# Editing a minibinder against a Tissierellia RidA family protein

## The starting design

The starting design was a 70-residue minibinder, modelled with its first helix and two strands laid against a RidA family protein from a Tissierellia bacterium. All structures and binding effects described here were computed, not measured.

Target sequence: MKFHKIEGAKPSVGHYSTAVESNNMLFVSGQVPVNQMTGEIVEGDFKVQFLQVLNNLRNVLNSSGLDLENVVKMNVYITDSTKWTEANGIYKEFFGDHKPARTILPVPPLHKGYLVEVDAVAEYK

Starting binder sequence: GKRKRLTPAETLERNAKRSYKKMTPEQKKEFLKKYKEAKKKGKVPYAQAFPVYDKKGKTIKENYHLAVKN

Backbone model:
């Protein structure tokens, strides 16, 4: 079992790892729309926050020797169900031809007013 | 669709090449220096992107952290 983190990012204050590698899989904790360099929420509408979250996910994957094509499951949590179509469009552009298993789930308001959060599971070769 | 199966090292090398294409001349110079140093030590260089977005979600600046994997 191996624990991964983003080099140069602010340390987590919660009781969790950024990602956990076990049995040839990588389990990525919830990524939120913060600037990984400063830890501050990214101001903007749904699109800006989702792009930030997806980029944060990609940085975690890269720090673990993986990229988007290694993702097997995505969970996308949105606080406004009317954003489903927009989320789907942004997601499709970001993942391109790769289609992980996916859930987009409307949820109650997230911590600090985040509009979106994702977690993911990826696999090593 | 079928995905290409790459090792972690190959994955990072491909991502480094993709990132390099988007870098400024100054960033490319710094990356090539780090790349040469990392290869001498048997390590894999890569870049992590920290983009700045405008209100419409367009990337207006690419910031990079240049890192190596053991």
């Amino acid at each position: 079992m191996k624990f991964h983190k983003i080099e140069g990012a602010k340390p987590s204050v919660g009781h969790y790892s950024t990602a956990v590698e076990s049995n040839n899989m990588l389990f990525v904790s919830g990524q939120v729309p913060v600037n990984q360099m400063t830890g501050e929420i990214v101001e903007g509408d749904f699109k800006v926050q989702f792009l930030q979250v997806l980029n944060n996910l990609r940085n975690v994957l890269n720090s673990s020797g993986l990229d988007l094509e290694n993702v097997v499951k995505m969970n996308v949590y949105i606080t406004d169900s009317t954003k489903w179509t927009e989320a789907n469009g942004i997601y499709k552009e970001f993942f391109g031809d790769h289609k992980p298993a996916r859930t987009i789930l409307p949820v109650p308001p997230l911590h600090k007013g985040y509009l979106v959060e994702v977690d993911a599971v990826a696999e090593y070769k | 669709g079928k995905r290409k199966r790459l090792t972690p090292a190959e994955t990072l090398e491909r991502n480094a090449k993709r990132s390099y294409k988007k870098m400024t001349p100054e960033q490319k110079k710094e990356f090539l220096k780090k790349y040469k140093e990392a290869k001498k030590k048997g390590k894999v260089p890569y870049a992590q992107a920290f983009p700045v977005y405008d209100k419409k979600g367009k990337t207006i600046k690419e910031n990079y952290h240049l890192a190596v994997k053991n």

On the binder's first helix, Pro8, Thr11 and Leu12 gathered around the target's Gly65, and Arg14 formed a salt bridge with the target's Glu69. The first strand ran along a target helix, with binder Tyr46, Ala49, Pro51 and Tyr53 meeting its Ser63, Asn59, Asn55 and Leu51, respectively. Each new design was made from the best one so far, the incumbent, and compared with it.

## Design 1: F50N

F50N replaced binder Phe50, a first-strand residue that lay against Gln36 and Met37 in a target loop. The modelled interaction got weaker, and the starting design remained the incumbent. The variant could not be placed reliably on the target. Asparagine, being small and polar, probably could not reproduce the ring's nonpolar contact with methionine.

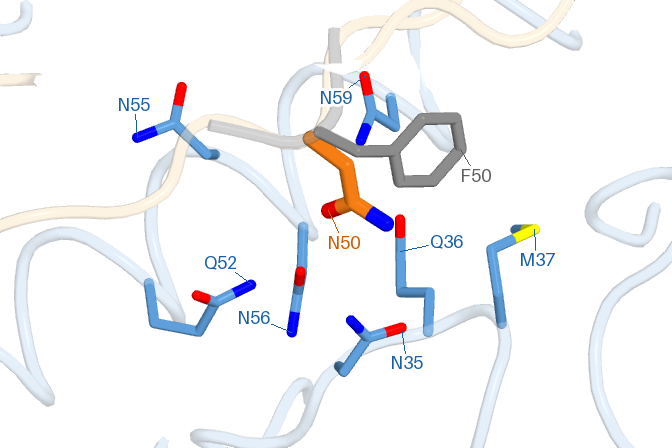
F50N near the target's Gln36 and Met37, with the old side chain in gray, the new one in orange and target residues in blue. The close-ups each come from a single predicted structure, whose polar contacts are dashed; a bond that most other predictions lack is treated as absent in the text.

## Design 2: D54S

Binder Asp54, in the loop after the first strand, only grazed the target's Val48. Changing it to serine was predicted to be deleterious, and the edit was dropped. No dependable binding position emerged. So faint a contact does not explain this, although aspartate often stabilizes turns and may have shaped the loop.

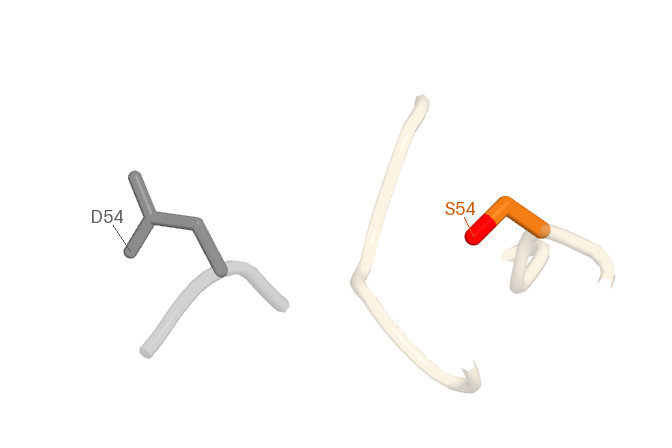
D54S overlaid on the earlier design's pose, with no target residue near enough to be drawn.

## Design 3: L12Y and Y53F

L12Y changed a helix residue resting on the target's Asn62 and Gly65, while Y53F removed the hydroxyl from a strand residue resting on the target's Leu51. The modelled interface improved, and this design became the incumbent.

Binder Tyr12 packed against the target's Ser63 and Gly65 and hydrogen-bonded to their backbone, while Phe53 kept the Leu51 contact. Elsewhere, binder Lys69 settled against the target's Ser63, and Phe50 lost touch with Gln36. Tyrosine plausibly suits the end of this target helix, where exposed backbone can meet its hydroxyl, but neither edit can be credited alone.

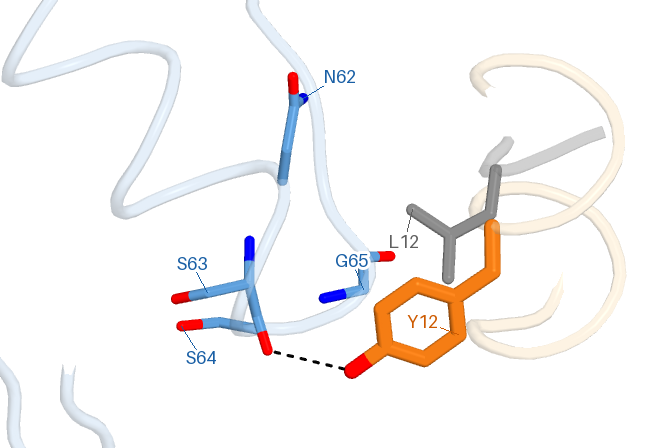
L12Y beside the target's Asn62, Ser63, Ser64 and Gly65.

## Design 4: Y12E

Y12E put glutamate in place of the binder tyrosine that packed and hydrogen-bonded at the target's Ser63 and Gly65. It was predicted to be very harmful, so Tyr12 stayed. The binder's placement became uncertain. Glutamate offers less nonpolar surface than either leucine or tyrosine, and its carboxylate cannot donate a hydrogen bond to backbone carbonyls, which may account for the loss.

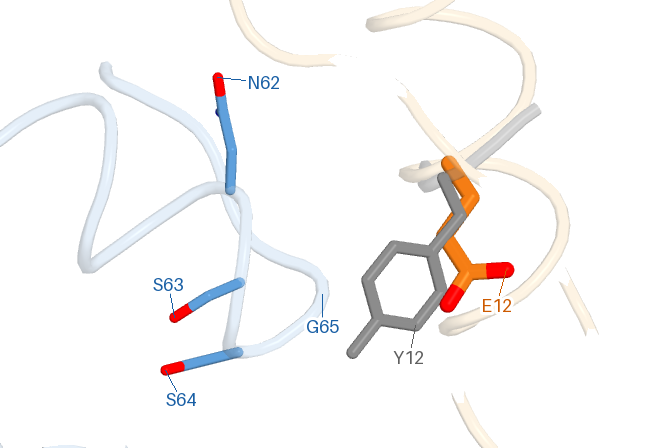
Y12E overlaid on the earlier design's pose, next to the target's Asn62 through Gly65.

## Design 5: Q48L

In the incumbent, binder Gln48 on the first strand only brushed the target's Ile6, Glu7 and Asn59. With leucine there, the modelled interaction got stronger, and Q48L was carried forward.

Leu48 packed against the target's Ile6 and Asn59. Binder Tyr46 gained a hydrogen bond to the backbone of the target's Glu7 but left Asn62, and Lys69 no longer packed on Ser63. A branched nonpolar side chain likely fits beside the target's isoleucine better than an amide does.

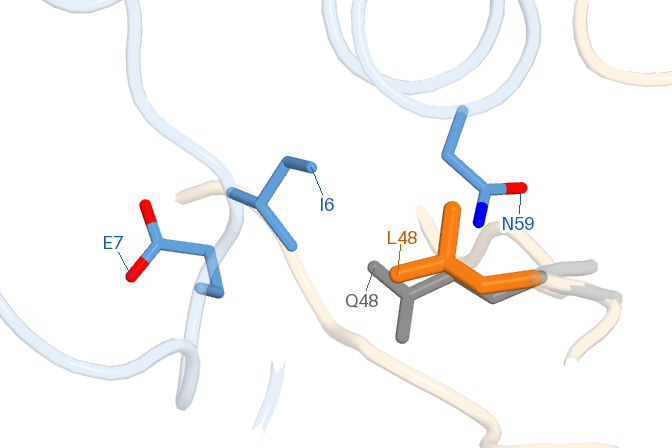
Q48L with the target's Ile6, Glu7 and Asn59.

## Design 6: L6M and L48N

L6M altered a binder loop residue that lightly touched the target's Lys125, and L48N altered the leucine seated against the target's Ile6 and Asn59. The modelled interface deteriorated sharply, and both edits were discarded. The complex had no well-defined arrangement. Returning an amide to position 48 is the likelier cause, given that leucine had outperformed glutamine, but L6M may have contributed.

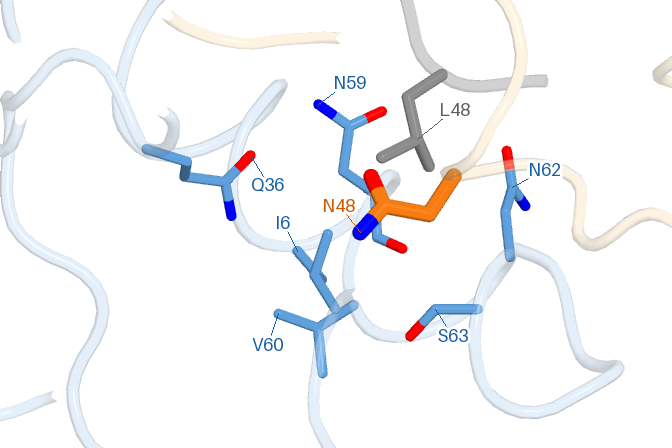
L48N overlaid on the earlier design's pose, among target residues including Ile6, Asn59, Asn62 and Ser63.

## Design 7: F50N and V68F

F50N, at the binder residue covering the target's Met37, was now paired with V68F, at a second-strand residue in marginal contact with the target's Glu7. Together they were predicted to be deleterious, and the incumbent stood.

Asn50 hydrogen-bonded to the target's Asn35 but gave up the Met37 packing, while Phe68 remained marginal at Glu7. Since F50N alone had also been unfavorable, the new bond probably did not repay the lost ring, although the share of V68F is unknown.

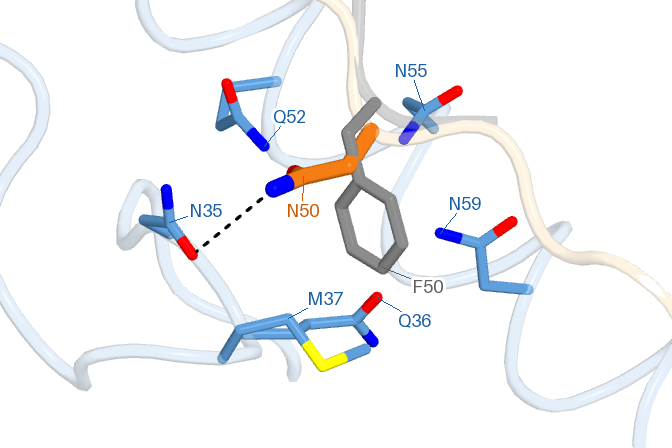
F50N near the target's Asn35, Gln36 and Met37.

## Design 8: K56D

Binder Lys56, in the loop, made a hydrogen bond through its backbone to the target's Lys47. When K56D reversed its charge, the modelled interaction got much weaker, and lysine was retained. No trustworthy pose was found. Aspartate has the same backbone atoms, so the old contact explains little; the negative charge may have disturbed the loop or been repelled by the target's nearby Asp45.

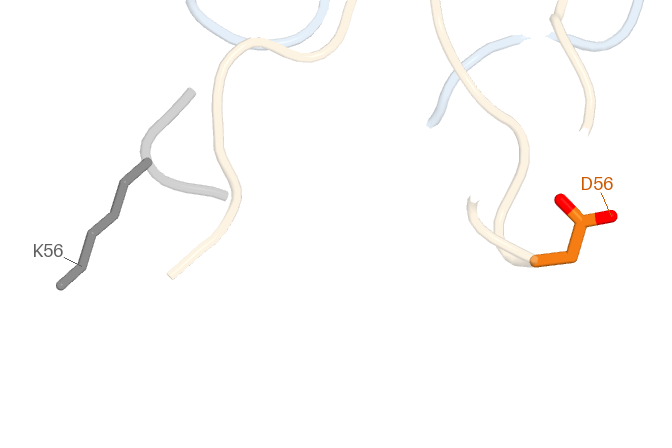
K56D overlaid on the earlier design's pose, with no target residue close enough to appear.

## Design 9: L6R and F53N

This design combined L6R, at the binder leucine grazing the target's Lys125, with F53N, at the ring lying on the target's Leu51. The pair was predicted to be strongly deleterious and was not kept.

Arg6 formed a salt bridge with the target's Glu69, and binder Asn15 gained a hydrogen bond to the target's Asn62. However, Asn53 hardly reached Leu51, and Tyr46 lost its bond to Glu7. Exposed polar contacts may have been poor compensation for nonpolar packing, though the two edits were not separated.

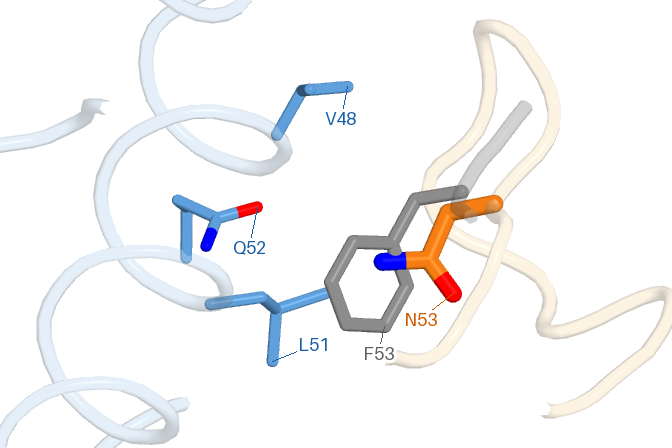
F53N facing the target's Val48, Leu51 and Gln52.

## Design 10: A9E

A9E added a negative charge on the binder's first helix, where Ala9 had no consistent contact with the target. The edit was predicted to be neutral, leaving the incumbent in place. Glu9 found no steady partner either, presumably because this position faces solvent.

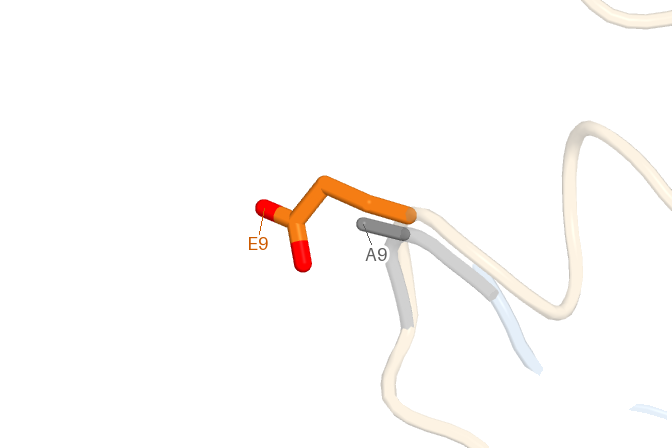
A9E, with no target residue within drawing range.

## Design 11: K55W

K55W introduced tryptophan at a binder loop position that skimmed the target's Asp45 and Val48. The modelled interface deteriorated markedly, and the edit was rejected. The binder no longer took up a clear position. The bulky ring may have been hard to accommodate, and any attraction between lysine and Asp45 would have been lost.

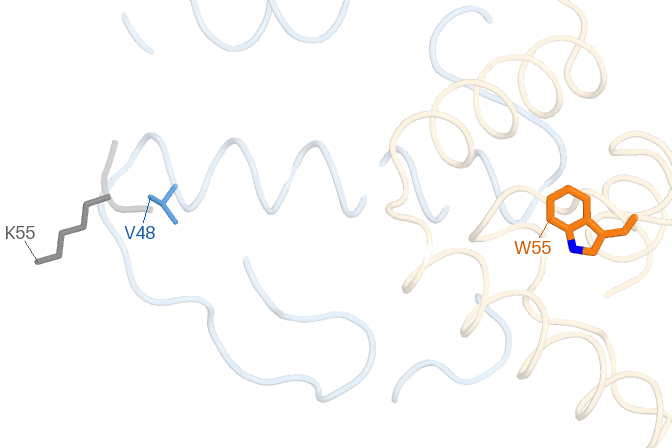
K55W overlaid on the earlier design's pose, beside the target's Val48.

## Design 12: K56R

K56R exchanged one basic side chain for another at the binder residue whose backbone bonded to the target's Lys47. It was predicted to be harmless but no real gain, so the incumbent kept lysine. Arg56 preserved the backbone bond. Set beside K56D, this suggests that charge or side-chain length mattered more here than the particular basic group.

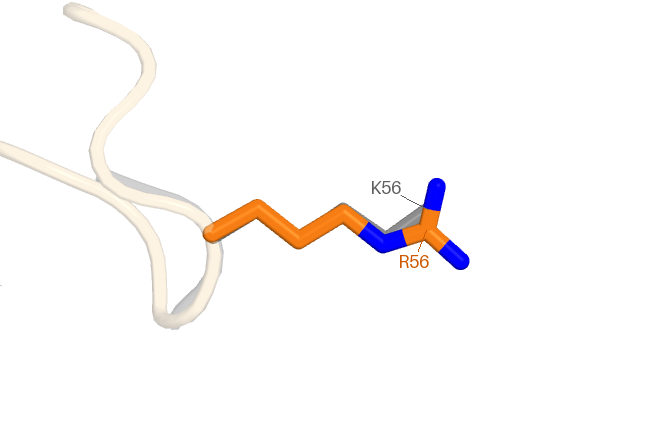
K56R, shown without target residues because none lay close enough.

## Design 13: S19Y

Binder Ser19, on the first helix, made no lasting contact with the target. Replacing it with tyrosine was predicted to be beneficial, and this design took over as the incumbent.

Tyr19 hydrogen-bonded to the target's Asn62, probably because the longer side chain carried a hydroxyl across a gap that serine could not span. The backbone bond from binder Lys56 to the target's Lys47 disappeared, suggesting that it was dispensable.

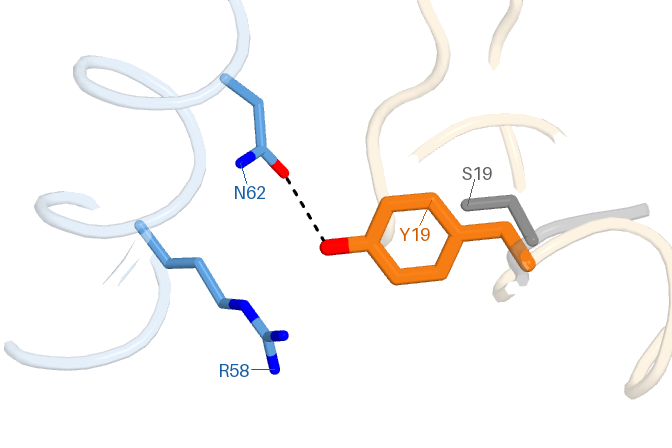
S19Y with the target's Arg58 and Asn62.

## Design 14: G57W

G57W placed the largest side chain at a binder loop glycine that lay just within reach of the target's Lys47, Val48 and Leu51. The modelled interaction became far weaker, and Gly57 was kept. The variant lacked a credible pose. Tryptophan may have crowded the target helix, or the turn may need backbone angles that glycine adopts most easily.

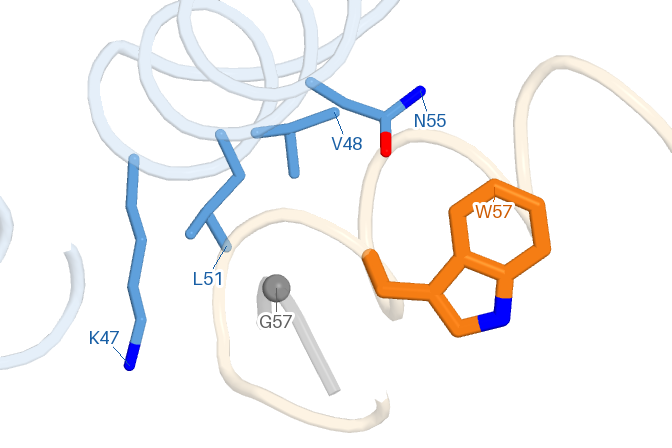
G57W overlaid on the earlier design's pose, near the target's Lys47, Val48, Leu51 and Asn55.

## Design 15: R18Q and A49S

R18Q changed a binder helix arginine that formed a salt bridge with the target's Asp67 but also sat near the like-charged Arg58. A49S changed a strand residue whose backbone hydrogen-bonded to the target's Asn55 and Asn59. The modelled interface was essentially unchanged, and neither edit was adopted.

Gln18 made only faint contact with Arg58 and Asp67, so lost attraction and relieved repulsion may have cancelled. Ser49 kept the backbone bonds, which do not involve the side chain.

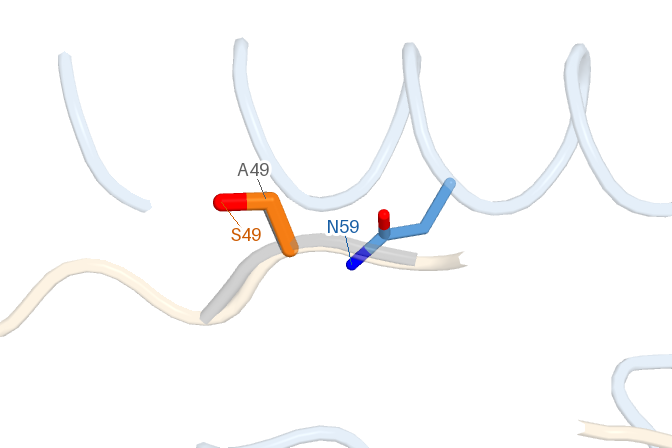
A49S next to the target's Asn59.

## Design 16: N63E and A67G

Both edits fell on the binder's second strand: N63E at a residue with no steady target contact, and A67G at one just touching the target's Glu7. The combination was predicted to be helpful and became the incumbent.

Binder Glu63 still had no partner, and Gly67 stayed at the fringe of Glu7. Binder Leu48, however, gained packing against the target's Ile6, Asn62 and Ser63. Meanwhile binder Asn15 stopped packing on Asp67, Tyr46 stopped packing on Glu7, and Ala49 lost its bond to Asn55. The binder may have reseated slightly, but the contacts do not reveal which edit was responsible.

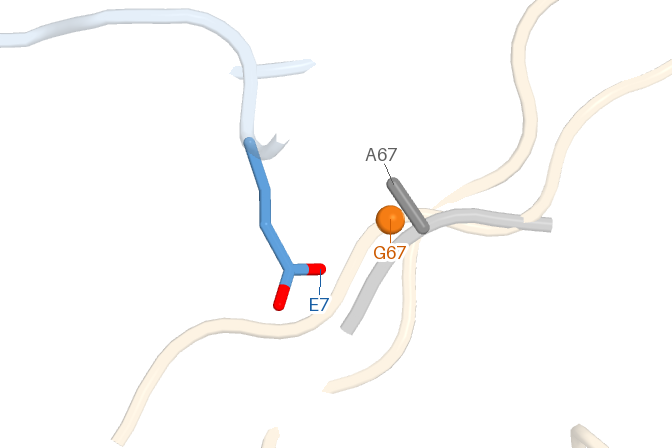
A67G beside the target's Glu7.

## The best design

Design 16 was the best overall, carrying L12Y, S19Y, Q48L, Y53F, N63E and A67G. Its interface was predicted with confidence, and its modelled interaction was much stronger than that of the starting design.

Final binder sequence: GKRKRLTPAETYERNAKRYYKKMTPEQKKEFLKKYKEAKKKGKVPYALAFPVFDKKGKTIKEEYHLGVKN

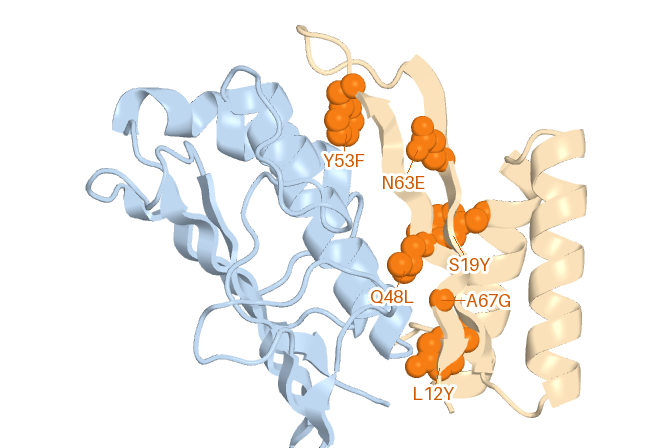
The whole final complex, with the target in pale blue, the binder in pale orange and side chains that differ from the start as orange spheres.

## What the target wants from a binder

The predictions favor nonpolar side chains along the binder's first strand: leucine at 48 against the target's Ile6 and Asn59, phenylalanine at 50 on Met37, and an aromatic ring at 53 on Leu51. On the binder's helix they favor tyrosines, at 12 to meet the backbone of the target's Ser63 and Gly65, and at 19 to reach Asn62. Binder Arg14 and Arg18 complemented the target's acidic Asp67 and Glu69, although Arg18 appeared replaceable. The support for positions 48 and 50 includes single edits, whereas that for the ring at 53 and for tyrosine over leucine at 12 comes from paired ones.

The predictions disfavor glutamate at binder position 12 and designs with asparagine at 48, 50 or 53, even when new polar contacts appear. They also favor conserving the loop from 54 to 57 despite its light contacts: aspartate at 54, a basic residue at 56, and no tryptophan at 55 or 57.